Engineer: A tryptophan lies on a strand of this target, with several glutamates in the same site. The protein is a DUF3558 domain-containing protein from Lentzea, and the binder is an antibody Fv.

The target sequence is: MSHTSRMYTRLGAVALLFALTACSTPAPPPVPAPAPKLRDLATVDACTLLAEPDFATPFTKAPEPLNEPLSCRWTIEAQSVWMSIENESLEQAKLRVRDGSELTVESRKAWWGVTNDRSSVPQTSLGVVVTELAADRVLVMTAERTPPRYDIGMVARTRSVAVVQRLFS

The starting design is: VH: QVQLKESGPGILQPSQTLSLTCSFSGFSLSSAVIVSSWIRQPSGKGLEWLAHIKFLDRILYNPSLKSRLKISKDTSNNQVFLKITSVDTADTATYYCVQNGGKYWGQGTSVTVSS VL: DIVLTQSPGSLAVSLGQRATISCRASESYYNGIKLAIHWYQQKPGQPPKLLIYRNSKRASGIPDRFSGSGSRTDFTLTINPVEADDVATYYCQQSSGSSRTFGAGTKLEIK

The predicted pose of the binder on its target:
Amino acid sequence: MSHTSRMYTRLGAVALLFALTACSTPAPPPVPAPAPKLRDLATVDACTLLAEPDFATPFTKAPEPLNEPLSCRWTIEAQSVWMSIENESLEQAKLRVRDGSELTVESRKAWWGVTNDRSSVPQTSLGVVVTELAADRVLVMTAERTPPRYDIGMVARTRSVAVVQRLFS
Amino acid sequence: QVQLKESGPGILQPSQTLSLTCSFSGFSLSSAVIVSSWIRQPSGKGLEWLAHIKFLDRILYNPSLKSRLKISKDTSNNQVFLKITSVDTADTATYYCVQNGGKYWGQGTSVTVSS
Amino acid sequence: DIVLTQSPGSLAVSLGQRATISCRASESYYNGIKLAIHWYQQKPGQPPKLLIYRNSKRASGIPDRFSGSGSRTDFTLTINPVEADDVATYYCQQSSGSSRTFGAGTKLEIK
């Protein structure tokens, strides 16, 4: 009786919980992990949100904070990538993305496409991704290259993923 | 090298529409980083921001003048425009074209609204 | 909208001394974004020239005797030491609100 009591206390924590299931409480269901939250934008330095490993190529010059708040430009040879955070809804911003399509960036609604006039000279490819951060807040990620490249939209998309991950971590 | 040049009518009469053109070279208006602005300065007085047009053609106007202002651009010709309707003597000023949030300024164009 | 109040309206400073120009904003943040304050120098007959952007960053080619500081609502342009070439009017500007407002300007003269 006593040796089974000690064995049942260890297995009885497990097997005694099952054998005395009326006396053992089931483990509570797992508490859902809290949803990721947008960082306090007042603490954000946009130029820290992308680094050279994100491009697999050294910057041609140091990241450039722009005069507009929450903005930065990164330059890699003939390519520029820049971001801004704008105070508007995704529905407002996407109306200005010509020939755009829906996209998801880190489970958030987004829109991507071309923003330049088709009459631009010199010939330049421009990829834009607009990602919803909040109801009236969007991340605008833009990549531009002269001469054009077919993959410029993917450049903007991939950088949007990285920035959103860092804005909600 | 970036160069900016404003052009305008010089002298207007009250009630006319002021039309200003900014022509620039050394970069393209199709770049999404570009913020093109108009700022004016009456003689001997301070600076007054009028309007800007930036990424995705997002436009902001000085709210006290909004009903009279129209900013637009022509990326093919690297030009930005400003119209001010119904001018009066208070619109007499030097008008500046400004790029990249204040990094580049034109020399300004003098506009006089004579009565 | 954000109102910028500059002080003093004018000041006279001896060569080699420090000049301090204040810019006070009516709000510390706009829609969750920090104020971005810029400083310009304007000499008679010339367009303004950017000195400092985003509160404390020197524009290209600006000597390190010009510095910007401040946070929340209180921002300062410091010129140390003052040189003869610094005779000008100085303006602060904000780029964080729903418009882009300027301070009224501060005239710097040499004693």
């Amino acid at each position: 009786m006593s040796h089974t009591s000690r064995m049942y206390t260890r297995l009885g924590a497990v097997a005694l919980l099952f054998a005395l299931t009326a006396c053992s409480t089931p483990a509570p269901p797992p508490v859902p992990a809290p949803a990721p939250k947008l960082r306090d934008l007042a603490t954000v330095d946009a130029c820290t949100l992308l680094a050279e490993p994100d491009f697999a190529t050294p910057f041609t010059k140091a990241p450039e904070p722009l005069n507009e708040p929450l903005s930065c430009r990164w330059t890699i040879e003939a390519q520029s990538v820049w971001m801004s955070i704008e105070n508007e809804s995704l529905e407002q911003a996407k109306l200005r993305v010509r020939d755009g399509s829906e996209l998801t960036v880190e489970s958030r609604k987004a829109w991507w496409g071309v923003t330049n006039d088709r009459s631009s000279v010199p010939q330049t490819s421009l990829g834009v991704v607009v990602t919803e951060l909040a109801a009236d807040r969007v991340l605008v990620m833009t990549a531009e290259r002269t001469p054009p490249r077919y993959d410029i939209g993917m450049v903007a998309r991939t950088r949007s993923v990285a920035v959103v991950q860092r804005l909600f971590s | 090298q970036v160069q900016l040049k404003e052009s305008g009518p010089g002298i207007l009469q009250p009630s006319q529409t002021l039309s200003l053109t900014c022509s620039f070279s050394g970069f393209s208006l199709s770049s999404a980083v570009i913020v093109s602005s108009w700022i004016r300065q009456p003689s001997g007085k301070g600076l007054e921001w009028l309007a800007h047009i930036k990424f995705l053609d997002r436009i902001l106007y000085n709210p006290s003048l909004k009903s009279r202002l129209k900013i637009s651009k022509d990326t093919s010709n690297n030009q930005v425009f400003l119209k001010i309707t119904s001018v009066d003597t208070a619109d007499t000023a030097t008008y500046y074209c400004v790029q990249n949030g204040g990094k580049y300024w034109g020399q300004g164009t003098s506009v006089t609204v004579s009565s | 909208d954000i109102v910028l109040t500059q002080s003093p309206g004018s000041l006279a400073v001896s060569l080699g001394q420090r000049a301090t120009i204040s810019c006070r904003a009516s709000e510390s943040y706009y829609n969750g974004i920090k104020l971005a304050i810029h400083w310009y120098q304007q000499k008679p007959g010339q367009p303004p020239k950017l000195l400092i952007y985003r509160n404390s960053k020197r524009a290209s080619g600006i000597p390190d005797r010009f510095s910007g500081s401040g946070s929340r609502t209180d921002f300062t342009l410091t010129i140390n030491p003052v040189e003869a070439d610094d005779v000008a009017t100085y303006y602060c500007q904000q780029s964080s609100g729903s418009s882009r407002t300027f301070g009224a300007g501060t005239k710097l003269e040499i004693k």

Analyst: That residue is Trp82. Every structure and binding outcome here is a computer prediction, not a measurement. Numbering is sequential along each chain; antibody residues are marked heavy-chain or light-chain, and the rest are the target's.

Engineer: What does heavy-chain A32R do in CDR-H1?

Analyst: The calculation strongly favors it, making this the best design so far. The alanine rests against Trp82 and Thr142. Arginine keeps Trp82, touches Ser119, forms a salt bridge with Glu144 and hydrogen-bonds through its backbone to Arg73. The charge pairing probably helps, though the pose also shifts and heavy-chain Leu29 gains packing on Ala78, Gln79 and Glu144.

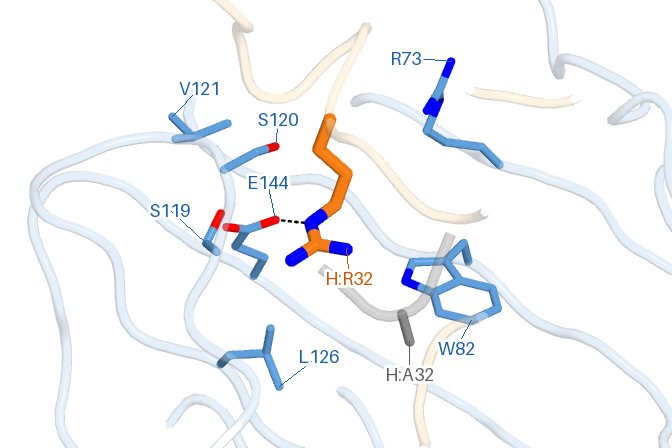
Heavy-chain A32R, with the old side chain gray, the new one orange, and target residues including Arg73, Trp82 and Glu144 blue. Throughout, dashed lines are the polar contacts of just the one model drawn; a bond that most other predictions lack is treated as absent in the text.

Engineer: What about adding heavy-chain D57E and N100Q with light-chain I33F?

Analyst: That design is strongly disfavored. Both heavy-chain positions only graze the target, before and after. In CDR-L1, isoleucine lies against Pro69 and Leu70, whereas phenylalanine meets Leu38, Leu41 and Arg137. Leaving that target loop may be costly, but no mutation is isolated.

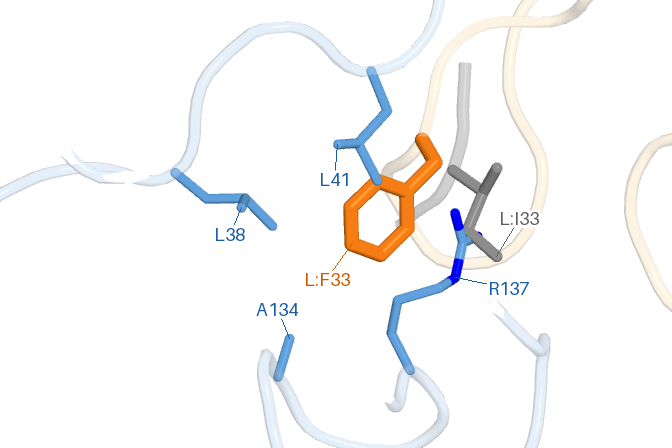
Light-chain I33F with target Leu38, Leu41 and Arg137.

Engineer: And light-chain S95Y, in CDR-L3?

Analyst: It is strongly disfavored by the calculation. Serine hydrogen-bonds to the backbone of Asn67. Tyrosine still bonds to that residue and packs against it and Glu68, but the bond to the backbone goes. A small hydroxyl side chain seems to fit this loop better.

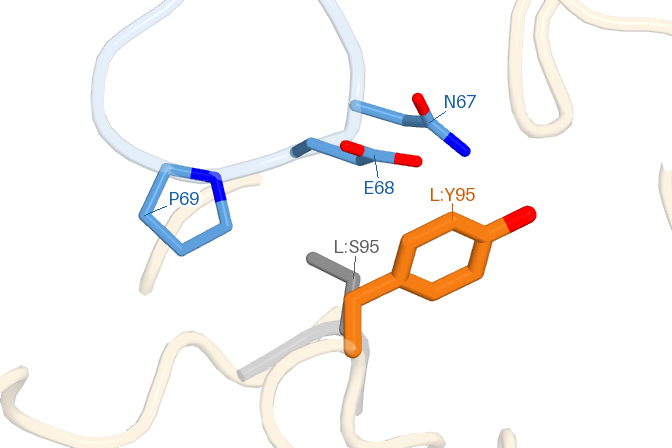
Light-chain S95Y with target Asn67, Glu68 and Pro69.

Engineer: How does light-chain N31Y fare in CDR-L1?

Analyst: The calculation strongly disfavors it. Its backbone still bonds to Arg137, and the ring adds contact with Asn87. However, the pose shifts and heavy-chain Leu29 leaves Ala78, Gln79 and Glu144, which may outweigh the local gain.

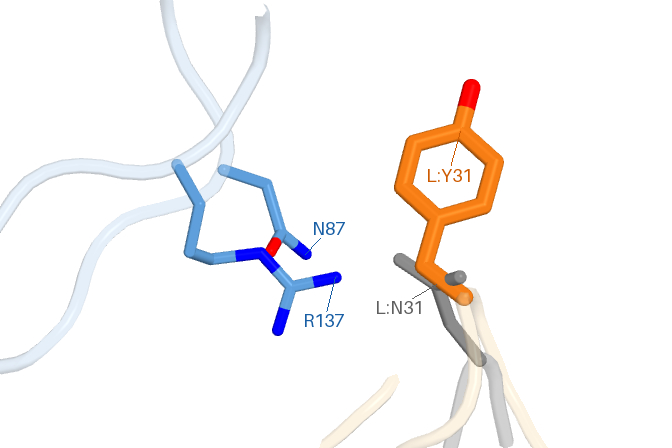
Light-chain N31Y with target Asn87 and Arg137.

Engineer: What happens with heavy-chain V33P?

Analyst: It is favored, and joins heavy-chain A32R in the best design so far. Valine's backbone bonds to Ser120, which proline only brushes. Nearby, the heavy-chain Ser30 backbone gains a bond to Lys61, and heavy-chain Ile34 settles against Arg73. Proline restricts the backbone and may hold CDR-H1 in a shape that suits those neighbors.

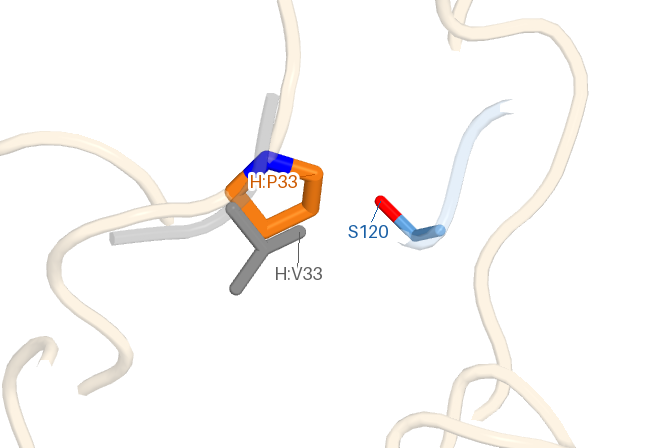
Heavy-chain V33P with target Ser120.

Engineer: And heavy-chain R58N, in CDR-H2?

Analyst: The calculation is indifferent, so arginine stays. It forms salt bridges with Glu86 and Glu88 but sits near the positive Arg96. Asparagine hydrogen-bonds to Glu88 and Arg96 instead, so lost attraction and relieved repulsion plausibly cancel.

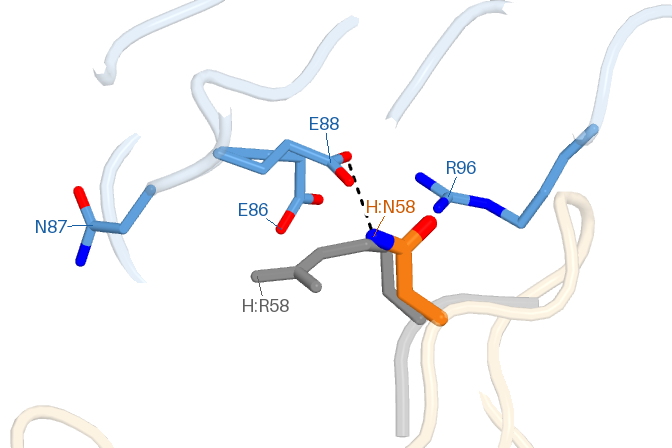
Heavy-chain R58N with target Glu86, Glu88 and Arg96.

Engineer: Suppose heavy-chain R32A and N100M come with light-chain Y30K?

Analyst: The combination is strongly disfavored. Alanine gives up the Glu144 salt bridge and the bond to Arg73, while methionine in CDR-H3 loses asparagine's packing on Leu66. The light-chain position has no stable contact either way. The pose shifts too. Removing arginine is a likely cause, though the effects cannot be separated.

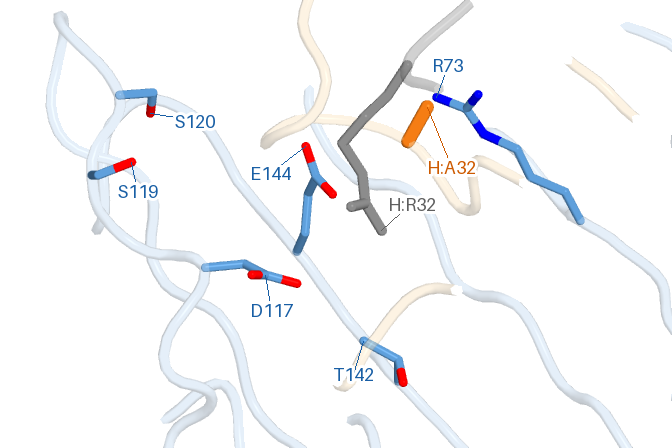
Heavy-chain R32A with target residues including Arg73 and Glu144.

Engineer: What of light-chain N31P?

Analyst: The calculation disfavors it. In this pose both asparagine and proline only skim Arg137, and heavy-chain Arg32 even gains a salt bridge with Asp117. The contacts do not explain the result.

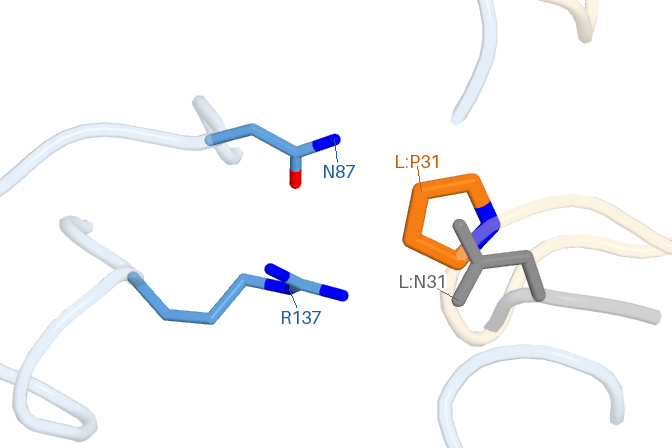
Light-chain N31P with target Asn87 and Arg137.

Engineer: How about heavy-chain S31G?

Analyst: This mutation is disfavored. Neither residue makes much contact with Arg73, but heavy-chain Leu29 loses Val121, Arg145 and Thr146. Glycine's flexibility may loosen CDR-H1.

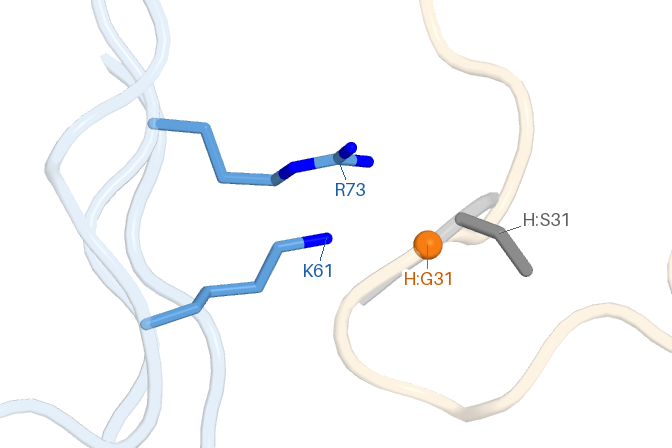
Heavy-chain S31G with target Lys61 and Arg73.

Engineer: What does light-chain S95D do?

Analyst: It is strongly disfavored by the calculation. Aspartate touches Pro69, but loses serine's bond to the Asn67 backbone and puts a negative charge near Glu68. Repulsion probably contributes, and since tyrosine loses the same bond, that bond looks important.

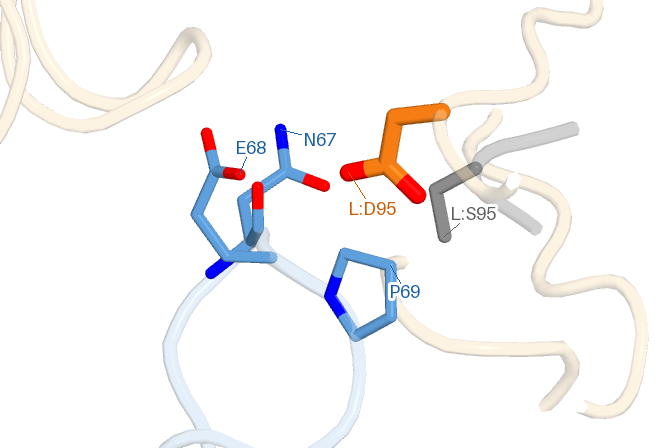
Light-chain S95D with target Asn67, Glu68 and Pro69.

Engineer: And heavy-chain F27W, in CDR-H1?

Analyst: It comes out about level, and phenylalanine stays. Phenylalanine packs against Ser120 and Val121, while tryptophan touches them only lightly. That packing appears to contribute little.

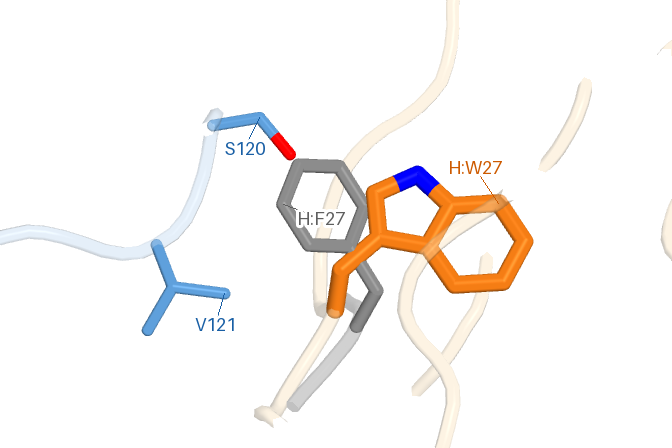
Heavy-chain F27W with target Ser120 and Val121.

Engineer: What about heavy-chain S30L and R58D with light-chain H38T?

Analyst: The calculation strongly disfavors this design. It yields no reliable pose, so the new contacts are unknown. Beforehand, the serine's backbone bonds to Lys61 and Arg73, the arginine pairs with Glu86 and Glu88, and the histidine lies against Asn67. Those glutamates could repel aspartate, but any of the mutations may be responsible.

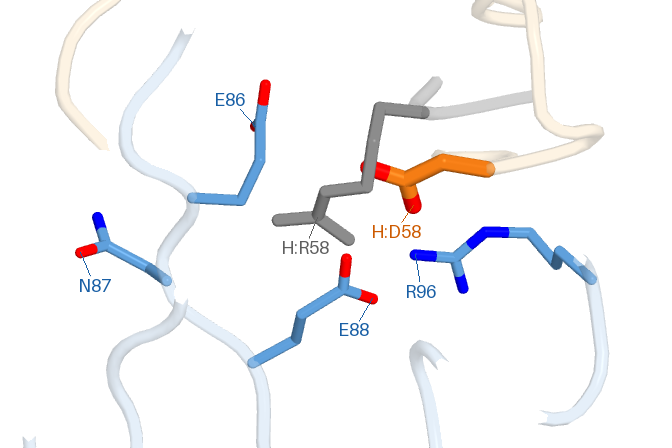
Heavy-chain R58D with target Glu86, Glu88 and Arg96.

Engineer: How does light-chain R54Y fare in CDR-L2?

Analyst: It is neither favored nor disfavored, and is not kept. Tyrosine retains the Pro65 contact and trades arginine's salt bridge with Asp45 for packing on Asn67 and a bond to the Glu68 backbone. The exchange seems roughly even.

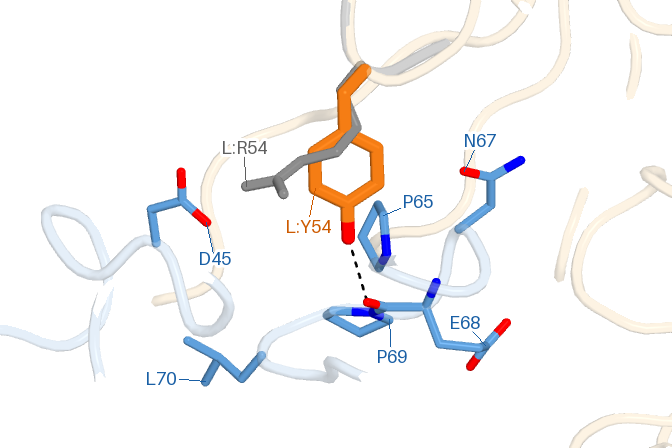
Light-chain R54Y with target Asp45, Pro65, Asn67 and Glu68.

Engineer: What happens with heavy-chain R32L?

Analyst: The calculation disfavors it. Leucine preserves the backbone bond to Arg73 and the packing on Glu144, but cannot form the salt bridge. This suggests that arginine's charge matters beyond its bulk.

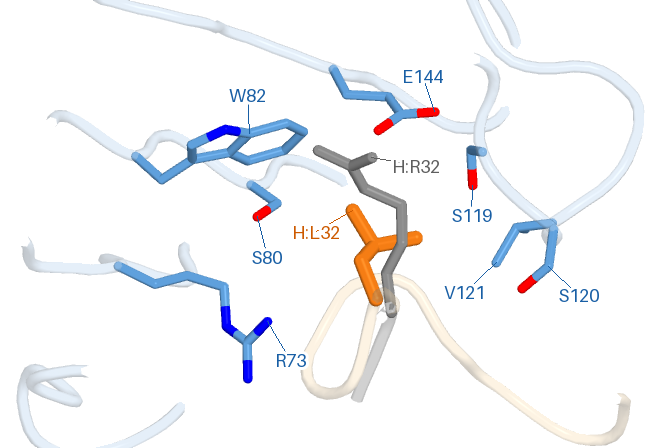
Heavy-chain R32L with target Arg73, Trp82 and Glu144.

Engineer: And heavy-chain K54R and F55D with light-chain R54M?

Analyst: Together they are favored by the calculation, and all are kept. In CDR-H2, arginine maintains lysine's salt bridges with Glu68 and Glu86 and adds a hydrogen bond to Ser84. Aspartate gives up phenylalanine's packing on Thr115, Asp117, Leu126 and Thr142, but stays against Trp82 and hydrogen-bonds to it. The light-chain methionine keeps Pro65 and loses the Asp45 salt bridge. The new hydrogen bonds may explain the gain, but no single mutation can take the credit.

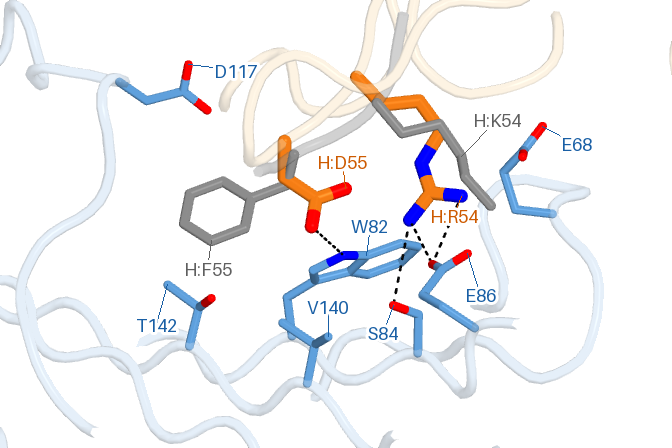
Heavy-chain F55D and K54R with target Glu68, Trp82, Ser84 and Glu86.

Engineer: Which design is best overall?

Analyst: The one carrying heavy-chain A32R, V33P, K54R and F55D with light-chain R54M. It is strongly favored over the start, and its interface is predicted with confidence.

Its sequence is: VH: QVQLKESGPGILQPSQTLSLTCSFSGFSLSSRPIVSSWIRQPSGKGLEWLAHIRDLDRILYNPSLKSRLKISKDTSNNQVFLKITSVDTADTATYYCVQNGGKYWGQGTSVTVSS VL: DIVLTQSPGSLAVSLGQRATISCRASESYYNGIKLAIHWYQQKPGQPPKLLIYMNSKRASGIPDRFSGSGSRTDFTLTINPVEADDVATYYCQQSSGSSRTFGAGTKLEIK

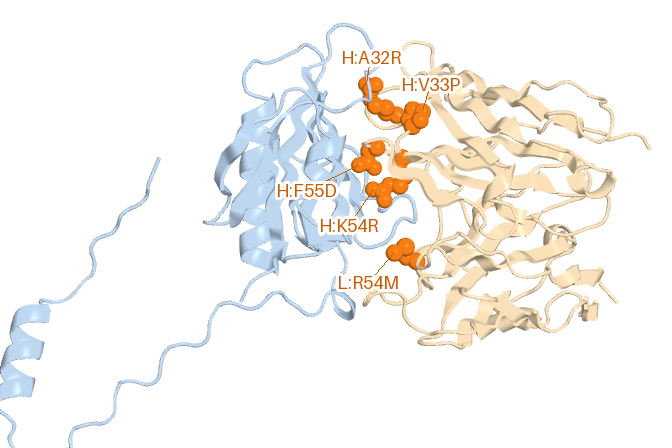
The final complex, with the target pale blue, the binder pale orange and side chains that differ from the start as orange spheres.

Engineer: What does this target want from a binder?

Analyst: The predictions favor positive side chains facing its glutamates. The clearest case is heavy-chain Arg32 at Glu144, where alanine and leucine both do worse. Heavy-chain Arg54 pairs with Glu68 and Glu86, beside heavy-chain Asp55 bonding to Trp82, although these are supported only as a set with light-chain Met54. Heavy-chain Arg58 pairs with Glu86 and Glu88, but near Arg96 a neutral asparagine does about as well.

They also favor proline at heavy-chain position 33 and serine over glycine at heavy-chain position 31, with heavy-chain Leu29 and Ile34 packed against the target. Along the loop from Pro65 to Leu70, the preferred arrangement has small light-chain Ser95 bonding to the Asn67 backbone and light-chain Ile33 against Pro69 and Leu70. Light-chain position 54 is more tolerant, with every variant touching Pro65.

The predicted things to avoid are a bulky or acidic residue at light-chain position 95, tyrosine or proline at light-chain position 31, and loss of the positive charge facing Glu144.